Designing a minibinder against a Lactococcus helix-turn-helix regulator

The surface covered by the binder was made of several target helices and a connecting loop, with hydrophobic side chains lying among charged ones. The target was a helix-turn-helix transcriptional regulator from Lactococcus, possibly one domain of it, and the binder was a 72-residue protein that met it mainly with two helices. All structures, and all gains, losses and ties described here, were computed rather than measured.

Target sequence: MESFSERLIYLRNSHNLTPKEVREAMELSPATYSRYEKGLRVPNNEMILNFAMFYEVSPMYMLGFSHLQNGEDFLLDVLEEIESEDTPEGLKAKYALKEYRKKFAE

Starting binder: LNKGLTKPERKRELRKGIKMFQAEKKDVEDGLKDVRKNMKDKKVKKDLIDTLKLYKAMLNLAIDYFKKKLKE

Predicted structure:
């Protein structure tokens, strides 16, 4: 599984962006951004979400815990469908969605 | 999801979704092993483990849901 730093480099290159363009968009100093790309700084959830939003990929992909750039969107859509049902599974889905979204709101 | 599909096409898409979620679940399980073994920062480690466990639970819900739909 590719690391966060490896995926940052991949996403930047695939979008034809320079390190300067990305760090300015993310409001990061050159030193801080360089440490993310070199794997010398571990991102917190806020930073993970910010990069994921910038590149329009899922946080799980960004972290290196999924091979799918947008697999999370599909999973969340399915859970919202389950949530809409008046069943015990719908209640579980509602709770899981609420708790998951909290992890990335901070 | 699957609106406008024939019954055989709908079943094929459901099986494809299950396979995809099961592959994601494997990736999450590998991620849990890696974090438990290699993450040194105690607070970051706990938060990542909690997040991965929650994501795994969401995957299980989706897999079970699709399996139920296959039987309809």
């Amino acid at each position: 599984m590719e690391s966060f730093s490896e995926r940052l480099i991949y996403l930047r290159n695939s979008h034809n962006l320079t390190p300067k363009e990305v760090r300015e968009a993310m409001e990061l100093s050159p030193a801080t951004y360089s440490r993310y790309e070199k794997g010398l700084r571990v991102p917190n959830n806020e930073m993970i979400l910010n990069f994921a939003m910038f590149y329009e990929v899922s946080p799980m992909y960004m972290l290196g815990f999924s091979h799918l750039q947008n697999g999370e969107d599909f999973l969340l859509d399915v859970l919202e469908e389950i949530e809409s049902e008046d069943t015990p599974e719908g209640l579980k889905a509602k709770y899981a969605l609420k708790e998951y979204r909290k992890k990335f709101a901070e | 999801l699957n609106k406008g599909l024939t019954k055989p096409e709908r079943k094929r898409e459901l099986r494809k979704g299950i396979k995809m979620f099961q592959a994601e679940k494997k990736d999450v399980e590998d991620g849990l092993k890696d974090v438990r073994k290699n993450m040194k920062d105690k607070k970051v480690k706990k938060d990542l483990i909690d997040t991965l466990k929650l994501y795994k639970a969401m995957l299980n819900l989706a897999i079970d849901y699709f399996k139920k739909k296959l039987k309809e």

Each mutant was compared with the parent sequence, meaning the best design up to that point.

The first mutant changed aspartate 27 to phenylalanine, alanine 62 to valine and tyrosine 65 to lysine. Binder Asp27 had hydrogen-bonded to target His67, Ala62 had grazed the target helix bearing Leu75, and Tyr65 had hydrogen-bonded to target Glu81 and Glu85. Computed binding went down. The valine packed more closely and the lysine formed a salt bridge with Glu85, but the original hydrogen bonds disappeared, a plausible cost that could not be assigned to one mutation.

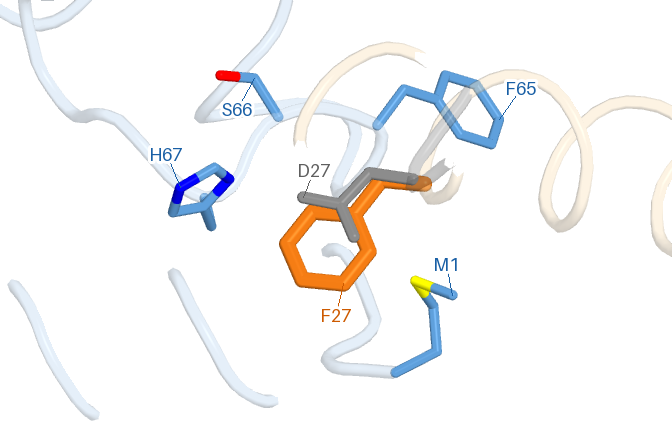
Aspartate 27 to phenylalanine beside target Met1, Phe65, Ser66 and His67, with the old side chain gray, the new one orange and target residues blue. Each close-up shows one of several predicted models, with close polar atoms joined by dashes; the discussion ignores those that don't recur across predictions.

Next came tyrosine 55 to methionine, in the binder's second helix, where the ring had rested against target Met60, Glu72, Leu75 and Tyr100. Predicted affinity increased, and this became the parent sequence. Methionine kept these partners except Leu75, while binder Thr51 gained a hydrogen bond to target Lys103. A slimmer, flexible side chain probably fitted the site more comfortably.

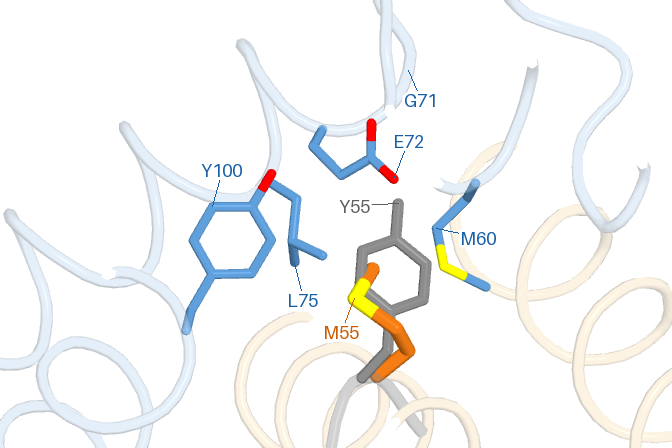
Tyrosine 55 to methionine among target Met60, Glu72, Leu75 and Tyr100.

Leucine 52 to alanine shortened a binder side chain that had touched target Met60 and Phe65. Computed binding was essentially unchanged, so the parent stayed. Alanine still reached Phe65, and binder Val28 gained a backbone hydrogen bond to it, suggesting that the leucine's bulk was dispensable.

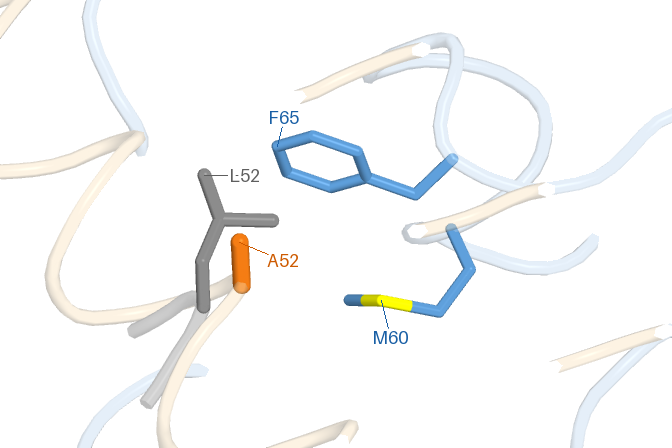
Leucine 52 to alanine near target Met60 and Phe65.

Another mutant combined leucine 1 to isoleucine, valine 44 to leucine and threonine 51 to isoleucine. Binder Leu1 had lain against target Val78 and Glu81, Val44 had brushed target Asn45, and Thr51 had hydrogen-bonded to target Lys103. The set was computed to be neutral and was dropped. Position 1 lost steady contact, and Ile51 packed against Lys103 and target Phe104 without the hydrogen bond, so neither lost interaction appeared essential.

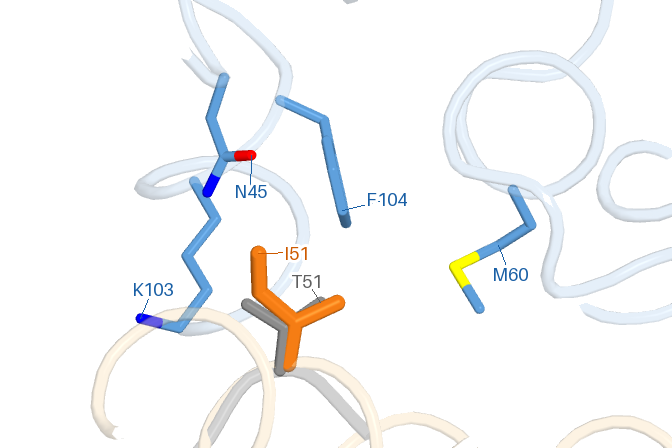
Threonine 51 to isoleucine near target Asn45, Met60, Lys103 and Phe104.

Leucine 1 to methionine was then joined by phenylalanine 21 to glutamate and leucine 61 to valine. Binder Leu1 had touched target Val78 and Glu81, Phe21 had covered target Phe74, Leu75 and Val78, and Leu61 had met target Lys92 and Ala93. Predicted affinity decreased sharply. Val61 remained packed, but positions 1 and 21 hardly reached the target. Replacing an aromatic ring with a charge on a hydrophobic patch was the likeliest cause, though it was not tested alone.

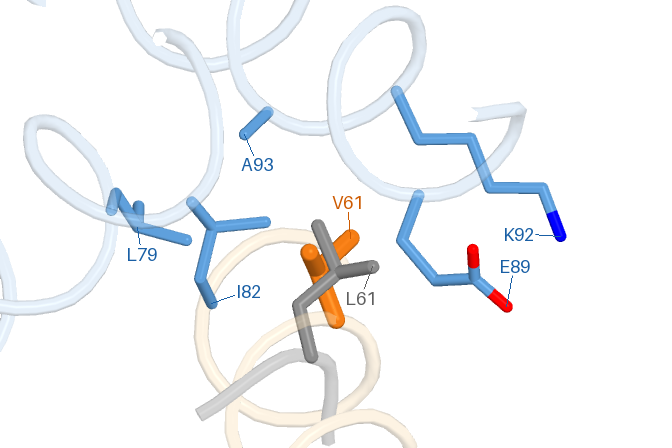
Leucine 61 to valine near target Leu79, Lys92 and Ala93.

Leucine 54 to aspartate altered a binder residue nestled against target Ala96, Glu99 and Tyr100. This was computed to be unfavorable. The aspartate gave up that packing for a salt bridge with target Lys103, which lost its bonds to binder Asp47 and Thr51. Hydrophobic contact had apparently been spent merely to change the lysine's partner.

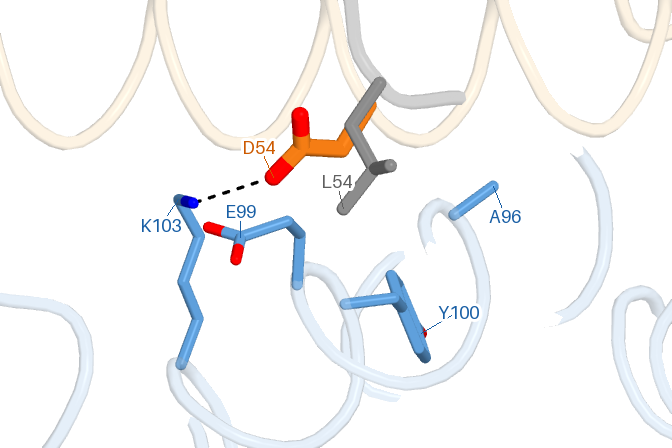
Leucine 54 to aspartate beside target Ala96, Glu99, Tyr100 and Lys103.

The following mutant carried methionine 39 to glutamine, valine 44 to alanine and leucine 52 to alanine. Binder Met39, in a loop, had no steady contact, Val44 had skimmed target Asn45, and Leu52 had touched target Met60 and Phe65. Together they were predicted to boost binding greatly, and all three entered the parent sequence. Gln39 made no lasting contact, but the backbone of Ala44 hydrogen-bonded to Asn45, and binder Val28 and Thr51 gained packing against Phe65 and Met60, respectively. Smaller side chains may have let the helices settle closer. Since Ala52 alone had been neutral, the gain presumably needed at least one of the other mutations.

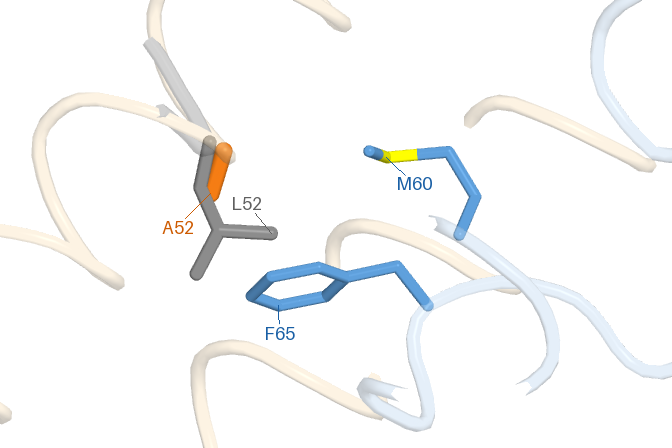
Leucine 52 to alanine with target Met60 and Phe65.

Arginine 36 to lysine affected a first-helix binder residue with no stable target partner. Predicted affinity held level, and the parent was retained. Lysine made no steady contact either, as expected for a conservative swap away from the interface.

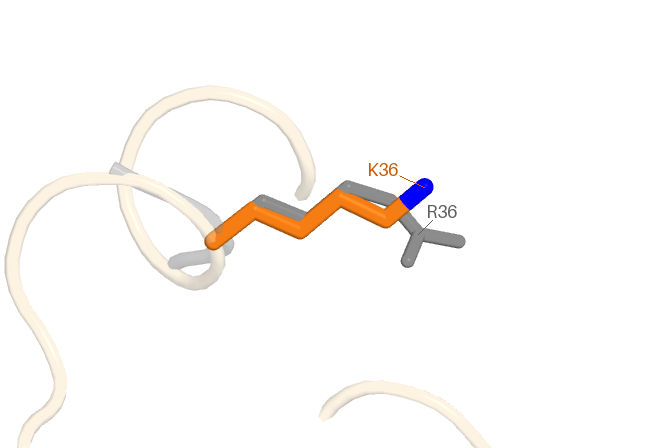
Arginine 36 to lysine, with no target residue near enough to draw.

Leucine 48 to phenylalanine, alanine 52 to phenylalanine and leucine 61 to methionine came together. Binder Leu48 had touched target Asn45, Leu63 and Phe65, Ala52 had touched Phe65, and Leu61 had met target Leu79, Lys92 and Ala93. Computed binding went down steeply. Both rings found partners, including Leu63, and Met61 reached target Ala96, but binder Val28 and Val35 lost Phe65. The added bulk may have wedged the surfaces apart.

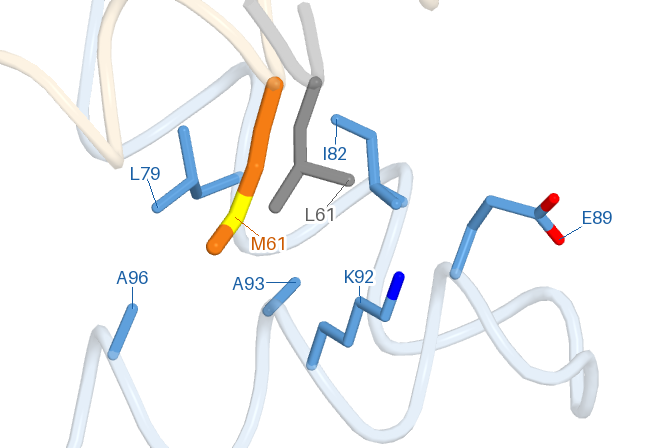
Leucine 61 to methionine near target Leu79, Lys92, Ala93 and Ala96.

Aspartate 27 to leucine replaced the binder residue that hydrogen-bonded to target His67, including its backbone. The mutation was predicted to diminish binding severely. Leucine packed along target Phe65, Ser66 and His67 without those bonds, and binder Val35, Leu48 and Thr51 slipped off Phe65. As with the earlier phenylalanine, a nonpolar side chain seemed unable to substitute for a polar anchor on this loop.

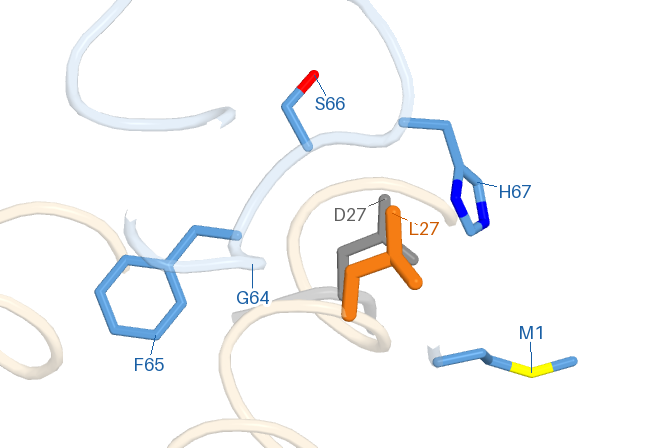
Aspartate 27 to leucine beside target Met1, Phe65, Ser66 and His67.

Glutamate 24 to glutamine was tried with glycine 31 to alanine and leucine 61 to isoleucine. Binder Glu24 and Gly31 had only grazed the area around target Phe65, while Leu61 had packed against target Leu79, Lys92 and Ala93. Predicted affinity decreased greatly. Gln24 hydrogen-bonded to the backbone of target Gly71, Ala31 pressed on Phe65, and Ile61 kept the leucine's partners. Crowding at Phe65, which binder Val35 lost, was possible, but the contacts did not clearly explain the drop.

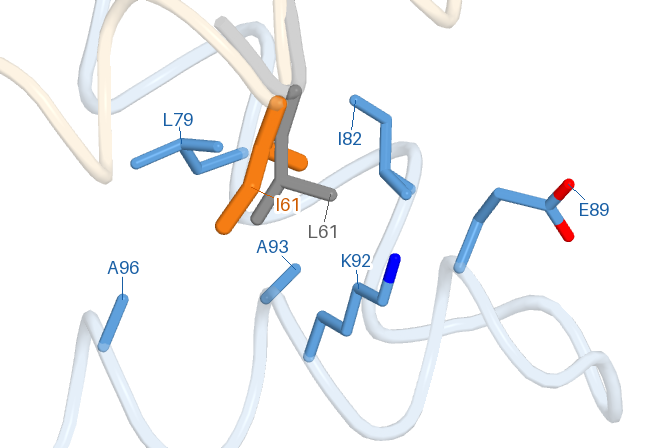
Leucine 61 to isoleucine near target Leu79, Lys92 and Ala93.

Alanine 62 to methionine lengthened a binder side chain lying just within reach of target Leu75, Val78, Leu79 and Ile82. It was computed to be strongly unfavorable. Methionine packed against Leu75, Val78 and Leu79, but binder Met55, Met58 and Phe66 each lost contact with part of that helix. The space was probably too shallow.

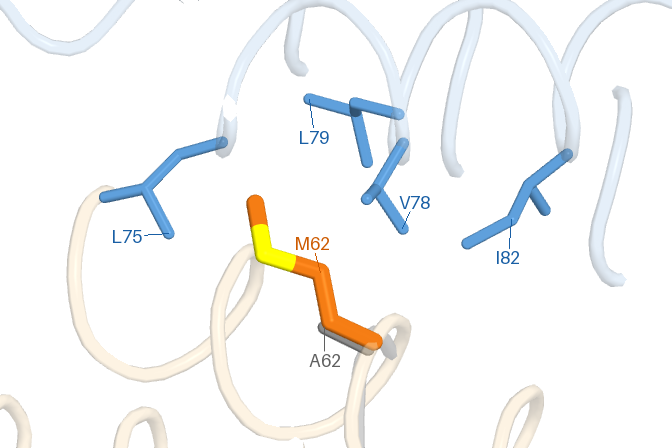
Alanine 62 to methionine facing target Leu75, Val78, Leu79 and Ile82.

A further mutant changed leucine 48 to lysine, methionine 58 to arginine and tyrosine 65 to tryptophan. Binder Leu48 had sat by target Leu63 and Phe65, Met58 against target Leu75, Leu79, Ala96 and Tyr100, and Tyr65 by target Glu81, Ile82 and Glu85. Computed binding went down drastically. No reliable arrangement of the complex emerged, so new contacts could not be read. Placing charges in hydrophobic sites was a likely cause.

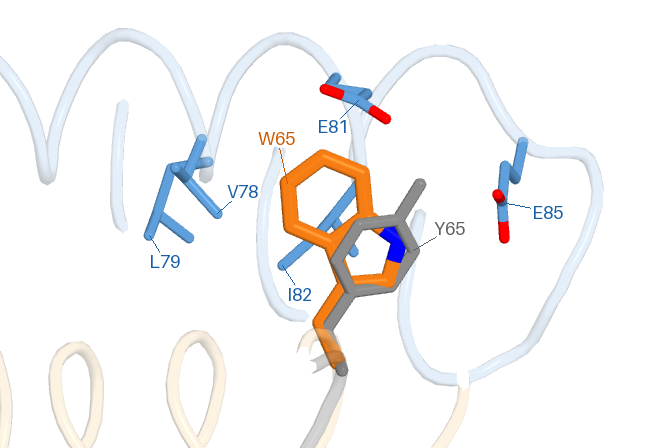
Tyrosine 65 to tryptophan, laid onto the earlier design's pose, near target Glu81, Ile82 and Glu85.

Methionine 20 to arginine accompanied valine 28 to alanine and leucine 54 to serine. Binder Met20 had touched target Phe74, Val28 had packed and backbone-bonded with target Phe65, and Leu54 had lain along target Ala96, Glu99, Tyr100 and Lys103. The combination was predicted to diminish binding substantially. Arg20 still met Phe74, but Ala28 scarcely reached Phe65 and Ser54 had no steady partner. Lost packing was the probable cost, consistent with the earlier Asp54 mutant.

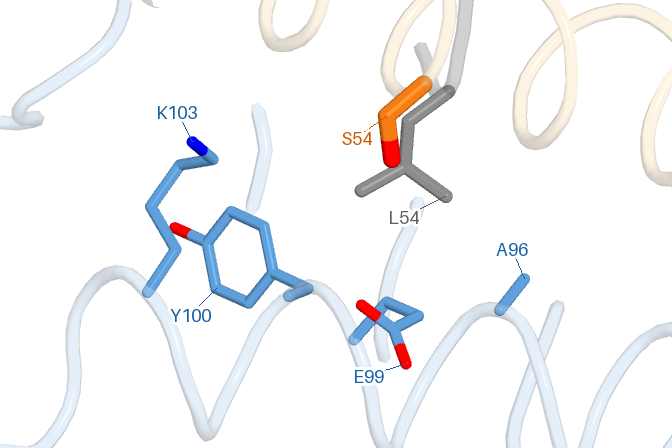
Leucine 54 to serine beside target Ala96, Glu99, Tyr100 and Lys103.

Alanine 62 to leucine returned to the binder position that lightly touched target Leu75, Val78, Leu79 and Ile82. Predicted affinity decreased. Leucine packed there, but binder Phe21 lost Val78, Leu54 lost target Ala96, and Tyr65 lost its hydrogen bond to target Glu81. Again, a larger residue appeared to displace useful contacts elsewhere.

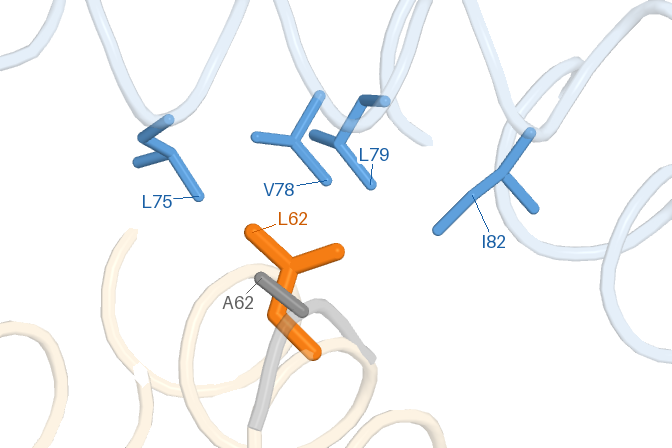
Alanine 62 to leucine facing target Leu75, Val78, Leu79 and Ile82.

Glutamate 24 to aspartate was combined with threonine 51 to isoleucine and leucine 59 to methionine. Binder Glu24 had been peripheral, Thr51 had touched target Met60, Phe65 and Phe104, and Leu59 had touched target Leu75. Computed binding stayed about the same, leaving the parent in place. Asp24 remained marginal, Met59 kept Leu75, and Ile51 added target Leu63 and Lys103. These positions seemed to tolerate modest substitutions.

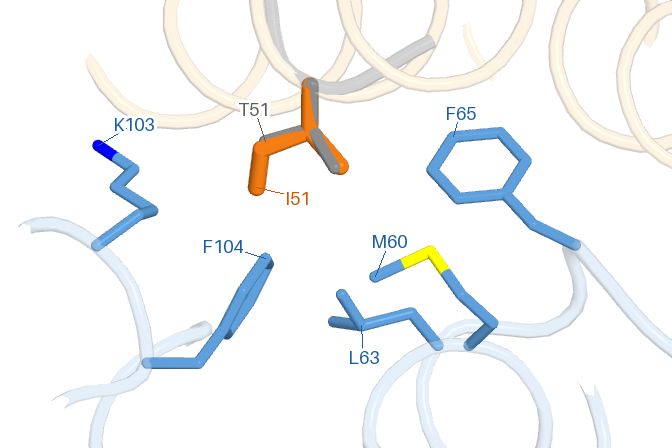
Threonine 51 to isoleucine among target Met60, Leu63, Phe65, Lys103 and Phe104.

The best design overall carried methionine 39 to glutamine, valine 44 to alanine, leucine 52 to alanine and tyrosine 55 to methionine. Its predicted binding was far better than that of the starting binder, and its interface was modelled with confidence.

Final binder: LNKGLTKPERKRELRKGIKMFQAEKKDVEDGLKDVRKNQKDKKAKKDLIDTAKLMKAMLNLAIDYFKKKLKE

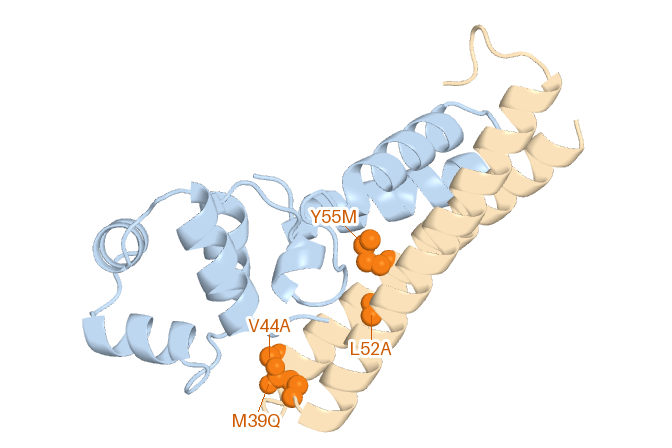
The whole final complex, with the target pale blue, the binder pale orange and side chains differing from the start as orange spheres.

The predictions favored hydrophobic coverage without crowding. They preferred methionine over tyrosine at binder position 55, leucine at 54 against target Ala96 and Tyr100, and a small alanine at 62. Binder Phe21 over target Phe74, Leu75 and Val78, Met58 against target Leu75 and Leu79, and Val28 and Leu48 around target Phe65 also appeared worth keeping, as did Leu61, although these were changed only in combinations. Among polar contacts, the predictions favored binder Asp27 at target His67 and, less certainly, binder Tyr65 at target Glu81 and Glu85. Ala44 and Ala52 were favored as a set with Gln39. They disfavored charged or small polar residues in the hydrophobic sites, a nonpolar residue at position 27, and extra bulk at position 62 or, probably, around target Phe65.